# Fitting a minibinder to the strands of a DUF3303 protein

The surface this binder covers is mostly β-strand. Hydrophobic side chains line its middle, while loops, charged residues and the start of a helix form the rim. It belongs to a DUF3303 domain-containing protein from a Thermoplasmata archaeon, and the binder is a 93-residue minibinder. Nothing here is measured: every structure and every effect on binding is a prediction.

Target sequence: MSTMRVVIILFRLPKGSSNAEHQEFRRKFYGRDTSTWGGKYRYRLHGLLDEIPHMRFLSGAIMVKKEHLQMVEDLLQRFSAEYIWREVKPWDEDLQALSVSPE

Starting binder: MEIKYSVKKGNKTLEELQTQLNNLLLELEKRGYDAVIFIAPSPDGRVEALVVYQDPKDPEADLARFSAPLKSEEELKELIKNLPSNGIKLFYQ

Modelled complex:
Amino acid sequence: MSTMRVVIILFRLPKGSSNAEHQEFRRKFYGRDTSTWGGKYRYRLHGLLDEIPHMRFLSGAIMVKKEHLQMVEDLLQRFSAEYIWREVKPWDEDLQALSVSPE
Amino acid sequence: MEIKYSVKKGNKTLEELQTQLNNLLLELEKRGYDAVIFIAPSPDGRVEALVVYQDPKDPEADLARFSAPLKSEEELKELIKNLPSNGIKLFYQ
Repeated sequence: MSTMRVVIILFRLPKGSSNAEHQEFRRKFYGRDTSTWGGKYRYRLHGLLDEIPHMRFLSGAIMVKKEHLQMVEDLLQRFSAEYIWREVKPWDEDLQALSVSPE
Repeated sequence: MEIKYSVKKGNKTLEELQTQLNNLLLELEKRGYDAVIFIAPSPDGRVEALVVYQDPKDPEADLARFSAPLKSEEELKELIKNLPSNGIKLFYQ
């Protein structure tokens, strides 16, 4: 009876957005890997996607559970991003990826 | 009729991707489906294309995923330039 509902979200920042706006968006949305000591120590500065199950296809294209759509929309709207979303029929491997809880 | 173009490992050449993508888009146009295409380079030296398409009578859309090696930005621009433009929304990063 119950099935996982998933959406794909396609997005981009408005034309004319500054480099600073792009960097702040990427940090807040995707998070950021960083390292010290020439790569010996690695850690992650968490973004929104680190907090929810998701699948990244490309920069600007993600799949999330429908219950997380509003959370993503809120952040996208804060940056005045252009976006569309569609509820989609996921493949089994997409469902498996979305069933893994984030750390 | 079921349309499935999902290639996880991707195409061996950009020409193969372009052929598969064009074939899908022509079929979608023939059927009157809505479609949105997202195309972007990936960090691993490939291009990826994602087609989200939907029979107007189906509340859920389908996905087709294409990938191929990408040698240059010029190839990416040419791929985008050669896409059918009729009735299709394009997102490009």

At the start, binder V36, F38, L50, V52 and L63 cover a hydrophobic patch that includes target I8, L10, F57, L58, I84 and V88. At one edge, binder A61 forms backbone hydrogen bonds with target E87 and K89. Each variant is built on the working design, the best so far, and compared with it. Edits always name binder residues.

## 1. I39V and Q54L

For binding to the target, I39V with Q54L is predicted to be very harmful. Before the edits, I39 in the binder's first strand only grazes target L58, and Q54 in the second strand only grazes target R86. Afterwards the binder has no reliable placement on the target. Such faint contacts do not explain the damage, and neither edit can be singled out.

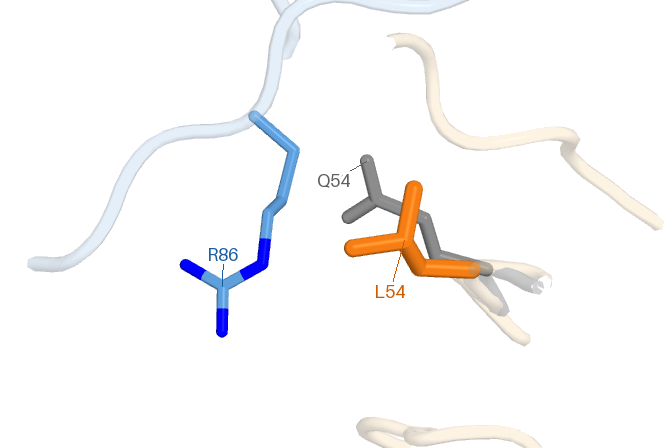
Q54L near target R86, with the variant overlaid on the earlier pose; in close-ups the old side chain is gray, the new one orange and target residues blue. Throughout, dashed lines are the polar contacts of just the one model drawn; the text follows the consensus of the predictions, so the two can differ.

## 2. L63F

Introducing L63F is expected to raise binding. Leucine, in the binder's third strand, rests against target I8 and V88. Phenylalanine keeps both and also reaches target F57, M63 and W91, so the ring probably fills a hydrophobic pocket that leucine only partly occupies. Binder L50 loses its contact with target I8, and binder R65 its salt bridge to target D94, but L63F still enters the working design.

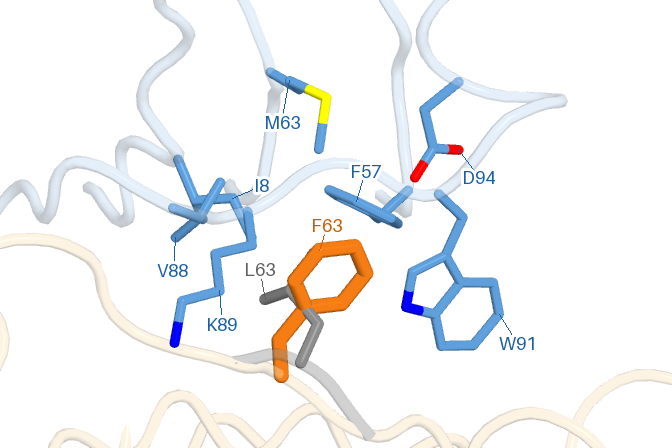
L63F among target I8, F57, M63, V88, W91 and D94.

## 3. F91M

With F91M, predicted binding holds steady. In this model of the working design, F91 in the binder's fourth strand just brushes target R12. Flexible methionine lies against target L10, F11, R12 and E82, yet the wider contact brings no clear gain. F91 stays.

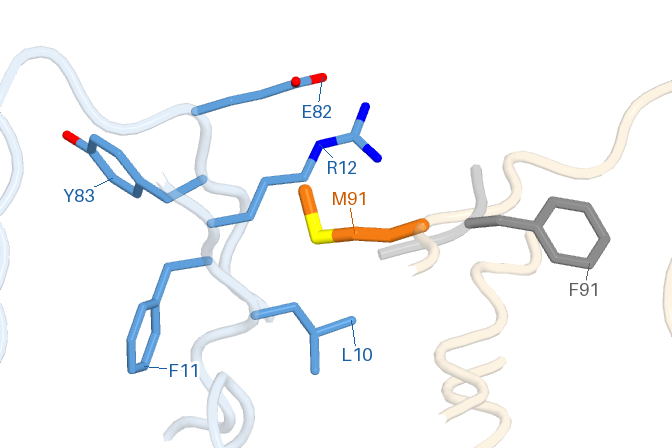
F91M beside target L10, F11, R12, E82 and Y83.

## 4. Y92E

Y92E yields a binder expected to grip the target about as firmly as the working design. Tyrosine, also in the fourth strand, has only a glancing contact with target R12, and glutamate makes no lasting contact at all. The position seems to contribute little, and the edit is not kept.

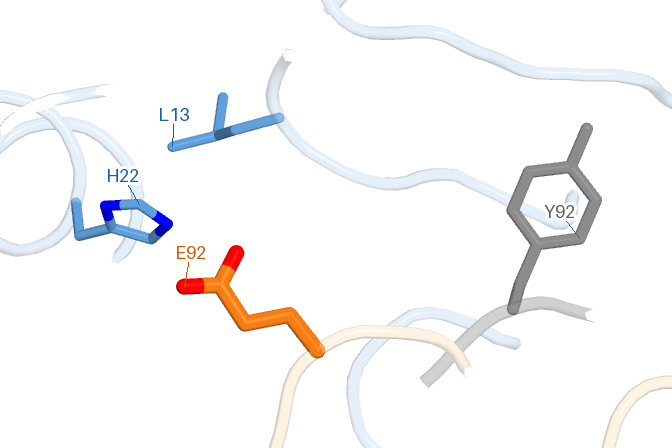
Y92E with target L13 and H22, the old binder overlaid on the new pose.

## 5. R65L

Next is R65L, and the predicted call is sharply reduced binding. Arginine, in the third strand, lies against target F57, which leucine hardly reaches. A new salt bridge between binder D34 and target R86 does not make up the loss. Arginine's long, positively charged side chain can lie across an aromatic ring, which may be why it suits this spot.

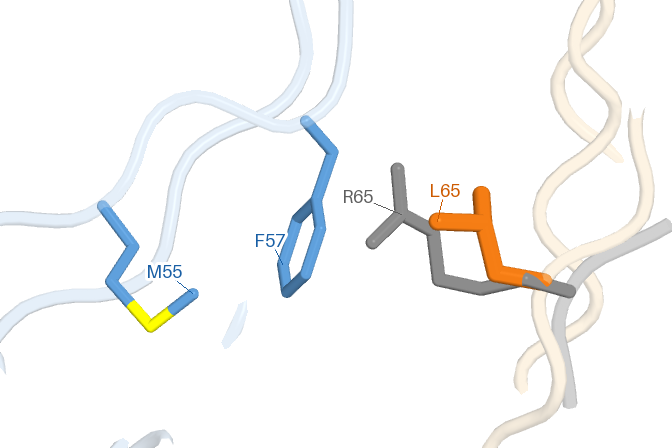
R65L near target M55 and F57.

## 6. F63V

In terms of predicted binding, F63V makes the binder inferior to the working design. Phenylalanine touches target I8, F57, M63, V88 and W91, while valine retains only V88. Binder D34 pairs with target R86 and binder R65 meets target W91, but the short side chain presumably leaves too much of the pocket empty.

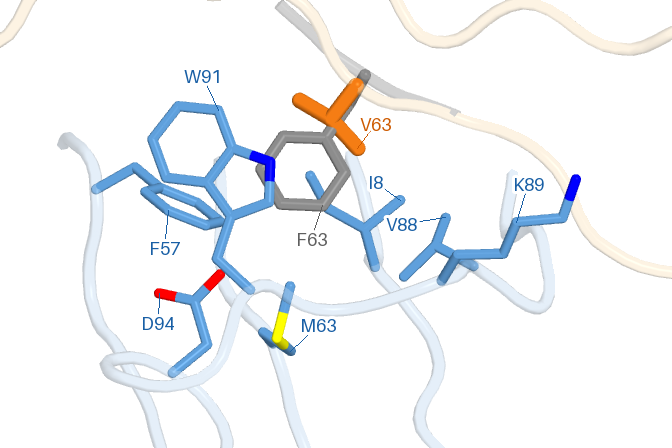
F63V among target I8, F57, M63, V88, W91 and D94.

## 7. F63W

F63W is predicted to be harmful to binding. Tryptophan keeps all of phenylalanine's partners and adds target D94, so lost contacts are not the explanation. Its double ring may be too bulky or the wrong shape to sit comfortably in the pocket. F63 stays.

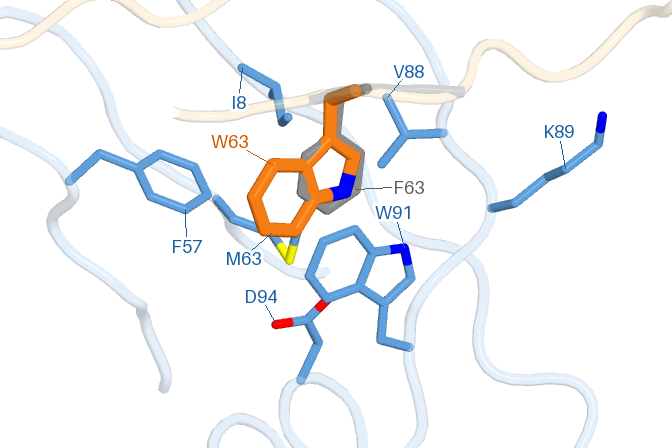
F63W among target I8, F57, M63, V88, W91 and D94.

## 8. Q54H and A61T

Introducing Q54H and A61T together is expected to lower binding severely. Q54 starts at the fringe of target R86, while A61, in the third strand, is hydrogen-bonded backbone to backbone with target E87 and K89. The variant cannot be placed with any certainty. Branched threonine might crowd that close pairing, but the histidine could equally be responsible.

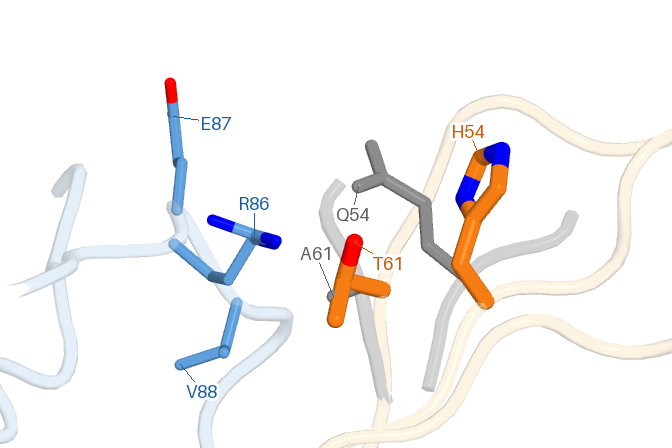
A61T and Q54H near target R86, E87 and V88.

## 9. L50H and E60R

With L50H and E60R, predicted binding weakens drastically. L50, in the second strand, contacts target F57. E60, in a loop, lies against target E87 and K89, close to E87's like charge. Arginine looks like a remedy for that repulsion, yet no dependable complex emerges. It may be repelled by target K89, or polar histidine may suit the hydrophobic patch poorly; the pair leaves this open.

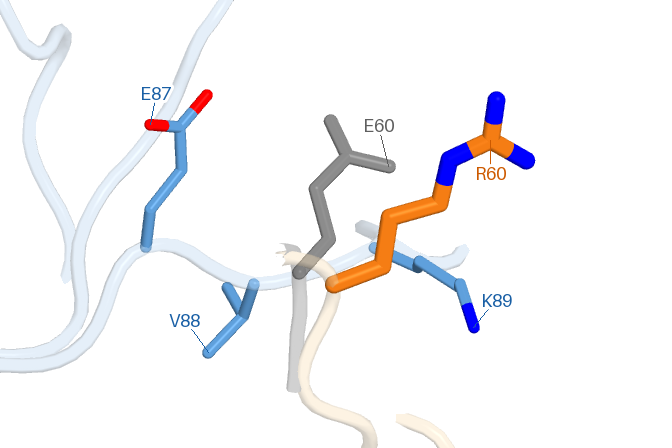
E60R near target E87, V88 and K89, with the variant overlaid on the earlier pose.

## 10. D58V and R65W

D58V with R65W yields a binder predicted to grip the target far less firmly. Loop residue D58 forms a salt bridge with target K89, and R65 leans on target F57. Valine cannot form that bridge, and tryptophan replaces a flexible cation with a rigid ring. The model finds no settled binding position, and either edit could be the cause.

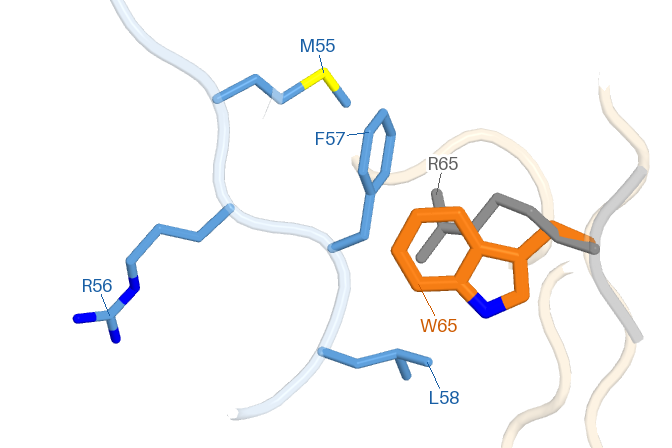
R65W near target M55, R56, F57 and L58.

## 11. F63I

For F63I, the predicted call is reduced binding. Like valine, isoleucine keeps only target V88 from phenylalanine's partners. Binder L50 regains target I8, which is not enough. Hydrophobicity alone apparently falls short here, since these branched side chains lack the reach of a ring.

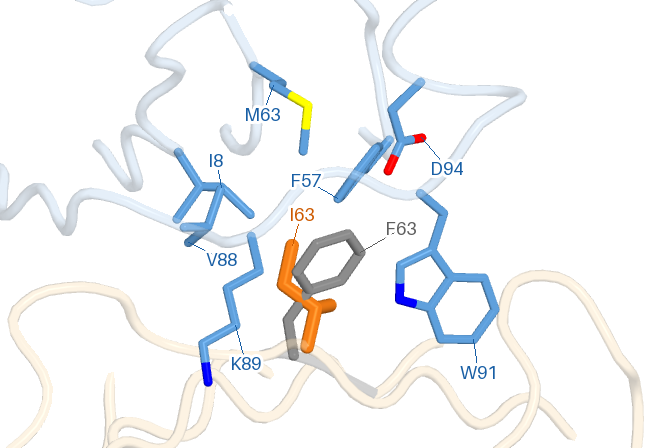
F63I among target I8, F57, M63, V88, W91 and D94.

## 12. E48D

E48D presumably leaves the binder inferior to the working design in predicted binding. Both side chains sit against target L58 from the second strand, so the contacts offer no clear reason. One possibility is that shorter aspartate offers the leucine less nonpolar surface and holds its charge closer.

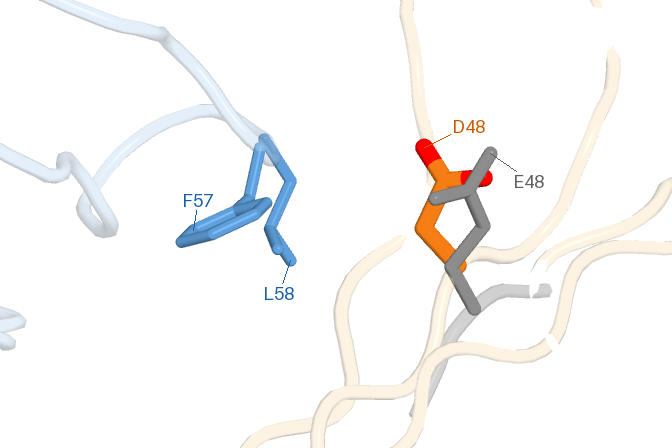
E48D beside target F57 and L58.

## 13. R65E

For binding to the target, R65E is predicted to be very harmful. Arginine rests on target F57, but with glutamate the binder has no trustworthy placement. The edit shortens the side chain and reverses its charge near an acidic stretch of the target. Since neutral leucine also fares badly, losing arginine itself probably matters, beyond any repulsion.

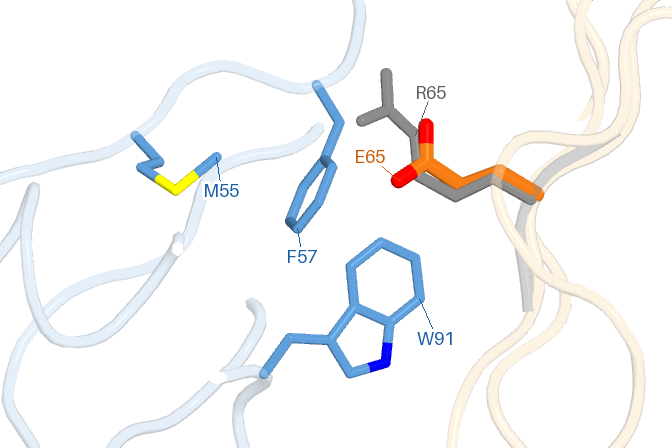
R65E near target M55, F57 and W91.

## 14. Q54W

Introducing Q54W is expected to lower binding greatly. Tryptophan makes fuller contact with target R86 than glutamine's light touch. However, binder D58 loses its salt bridge to target K89, and binder E60 trades target E87 for V88. The bulky ring may gain its contact by disturbing the neighboring loop. Q54 stays.

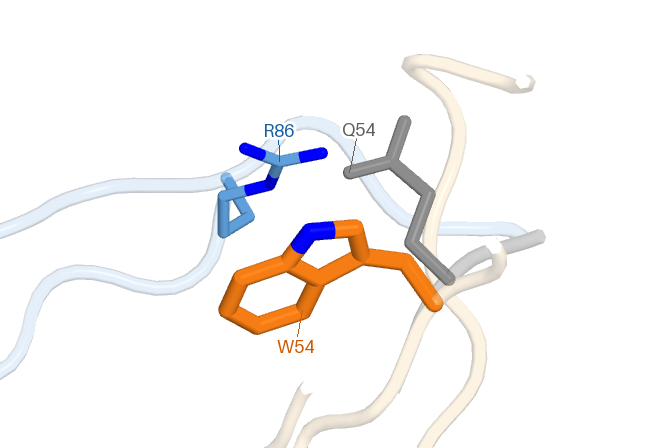
Q54W beside target R86.

## 15. E48Y and F63Y

With E48Y and F63Y, predicted binding improves. Y48 contacts target L58 as glutamate did, now with an uncharged ring. Y63 keeps target I8, F57, M63 and W91, gives up V88 in this model, and hydrogen-bonds to target D94, a bond phenylalanine's side chain cannot make. Binder D34 also forms a salt bridge with target R86. Either tyrosine could account for the gain, and both join the working design.

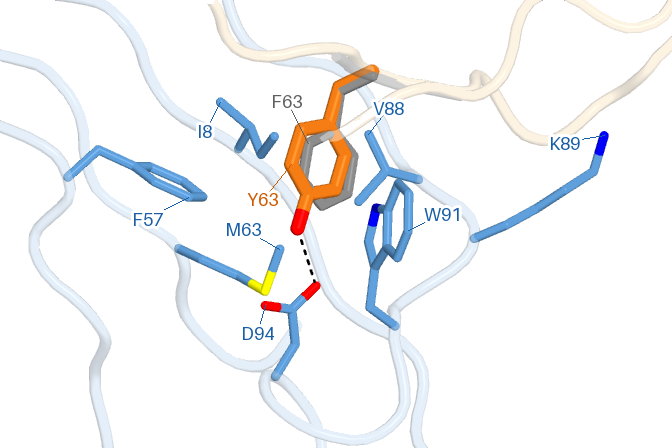
F63Y among target I8, F57, M63, V88, W91 and D94.

## 16. A61L

A61L yields a binder expected to grip the target much less firmly. Alanine's backbone pairs with target E87 and K89, whereas the leucine variant finds no convincing position on the target. Backbone hydrogen bonds need the chains to come close, and a larger side chain may prevent that. This would also fit the earlier variant containing A61T.

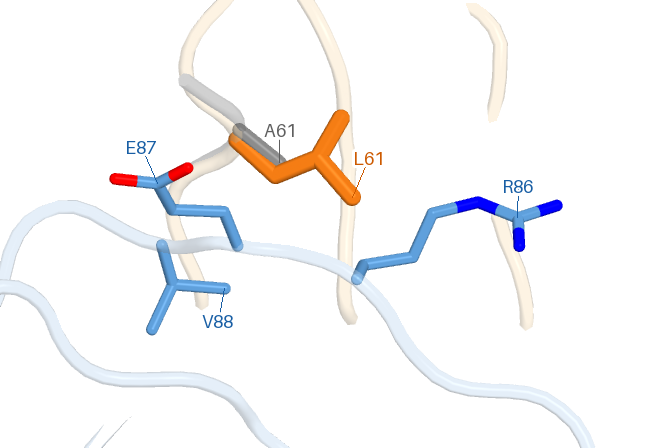
A61L near target R86, E87 and V88.

## 17. F91I

For F91I, the predicted call is no real change in binding. In the current working design, phenylalanine contacts target R12, E82, Y83 and I84, and isoleucine instead meets L10, R12 and I84. Together with the methionine result, this suggests a site that accepts several hydrophobic shapes. F91 is retained.

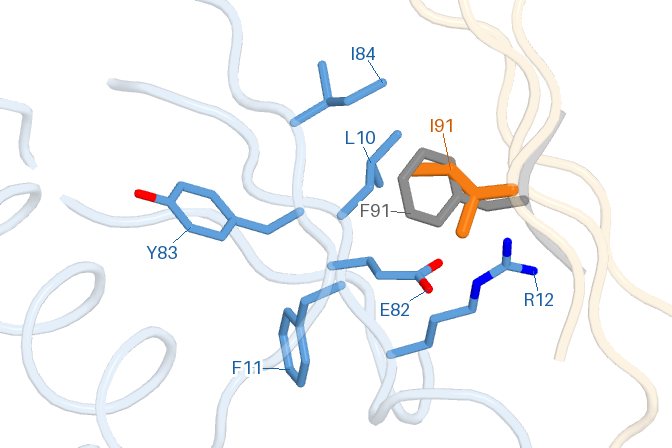
F91I beside target L10, F11, R12, E82, Y83 and I84.

## 18. F38A

In terms of predicted binding, F38A makes the binder superior to the working design. Phenylalanine, in the first strand, touches target L10, L58, G60 and A61, and alanine keeps only L10. Binder Q93 also loses its hydrogen bond to the backbone of target S59. In exchange, binder K8 meets target E93, binder A40 meets target S59, and binder L50 meets target I8. The ring may have been propping the surfaces apart. F38A is carried forward.

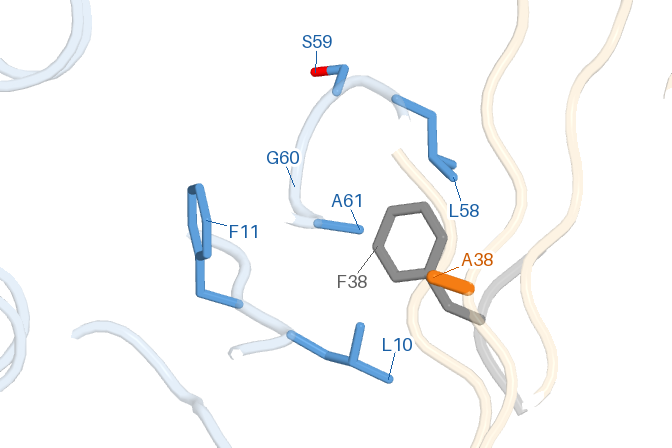
F38A beside target L10, F11, L58, S59, G60 and A61.

## 19. Y63L

Y63L is predicted to be harmful to binding. Tyrosine now contacts target I8, F57, M63, V88, P90, W91 and D94, with hydrogen bonds to D94 and the backbone of W91. Leucine keeps only I8 and V88. Binder R65 loses a salt bridge to target E93, although binder K89 is relieved of a like-charge approach to target R12. Leucine again seems too small for the pocket, and Y63 stays.

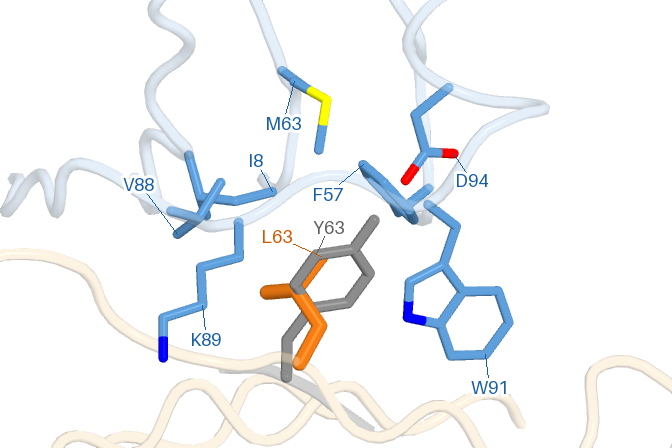
Y63L among target I8, F57, M63, V88, W91 and D94.

## The best design

Variant 18 is the best overall. It differs from the starting binder by F38A, E48Y and L63Y, is predicted to bind far better, and has a confidently modelled interface.

Final binder: MEIKYSVKKGNKTLEELQTQLNNLLLELEKRGYDAVIAIAPSPDGRVYALVVYQDPKDPEADYARFSAPLKSEEELKELIKNLPSNGIKLFYQ

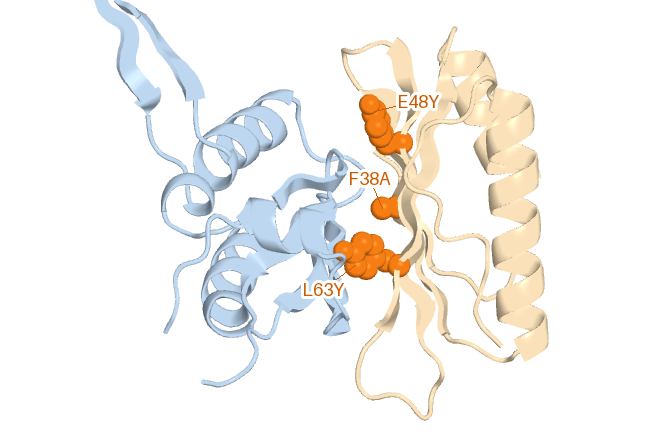
The whole final complex, with the target pale blue, the binder pale orange and side chains that differ from the start as orange spheres.

## What this target wants from a binder

The predictions favor a single aromatic ring at binder position 63, in the pocket formed by target I8, F57, M63, V88 and W91. Phenylalanine outperforms leucine, valine, isoleucine and tryptophan. Tyrosine adds hydrogen bonds at the rim, though its advantage over phenylalanine is not separated from E48Y. Nearby they favor arginine at 65, which in the final model lies on target F57 and W91 and forms salt bridges with target E93 and D94. Leucine and glutamate are both poor substitutes.

Elsewhere the models prefer small side chains: alanine over phenylalanine at binder 38, facing target L10, and alanine over leucine at 61, where the backbones pair. Binder V36, L50 and V52 supply the surrounding hydrophobic cover, and D34, D58 and D62 pair with target R86 or K89, though none is tested alone. Binder 48, against target L58, carries tyrosine in the best design and does worse with aspartate than with glutamate. Position 91 accepts phenylalanine, methionine or isoleucine, and 92 appears tolerant.

The predictions argue for keeping glutamine at binder 54, since every variant that changes it fares much worse. They also warn against adding bulk just to gain contacts: tryptophan at 54 or 63 touches more of the target, yet is predicted to bind less well.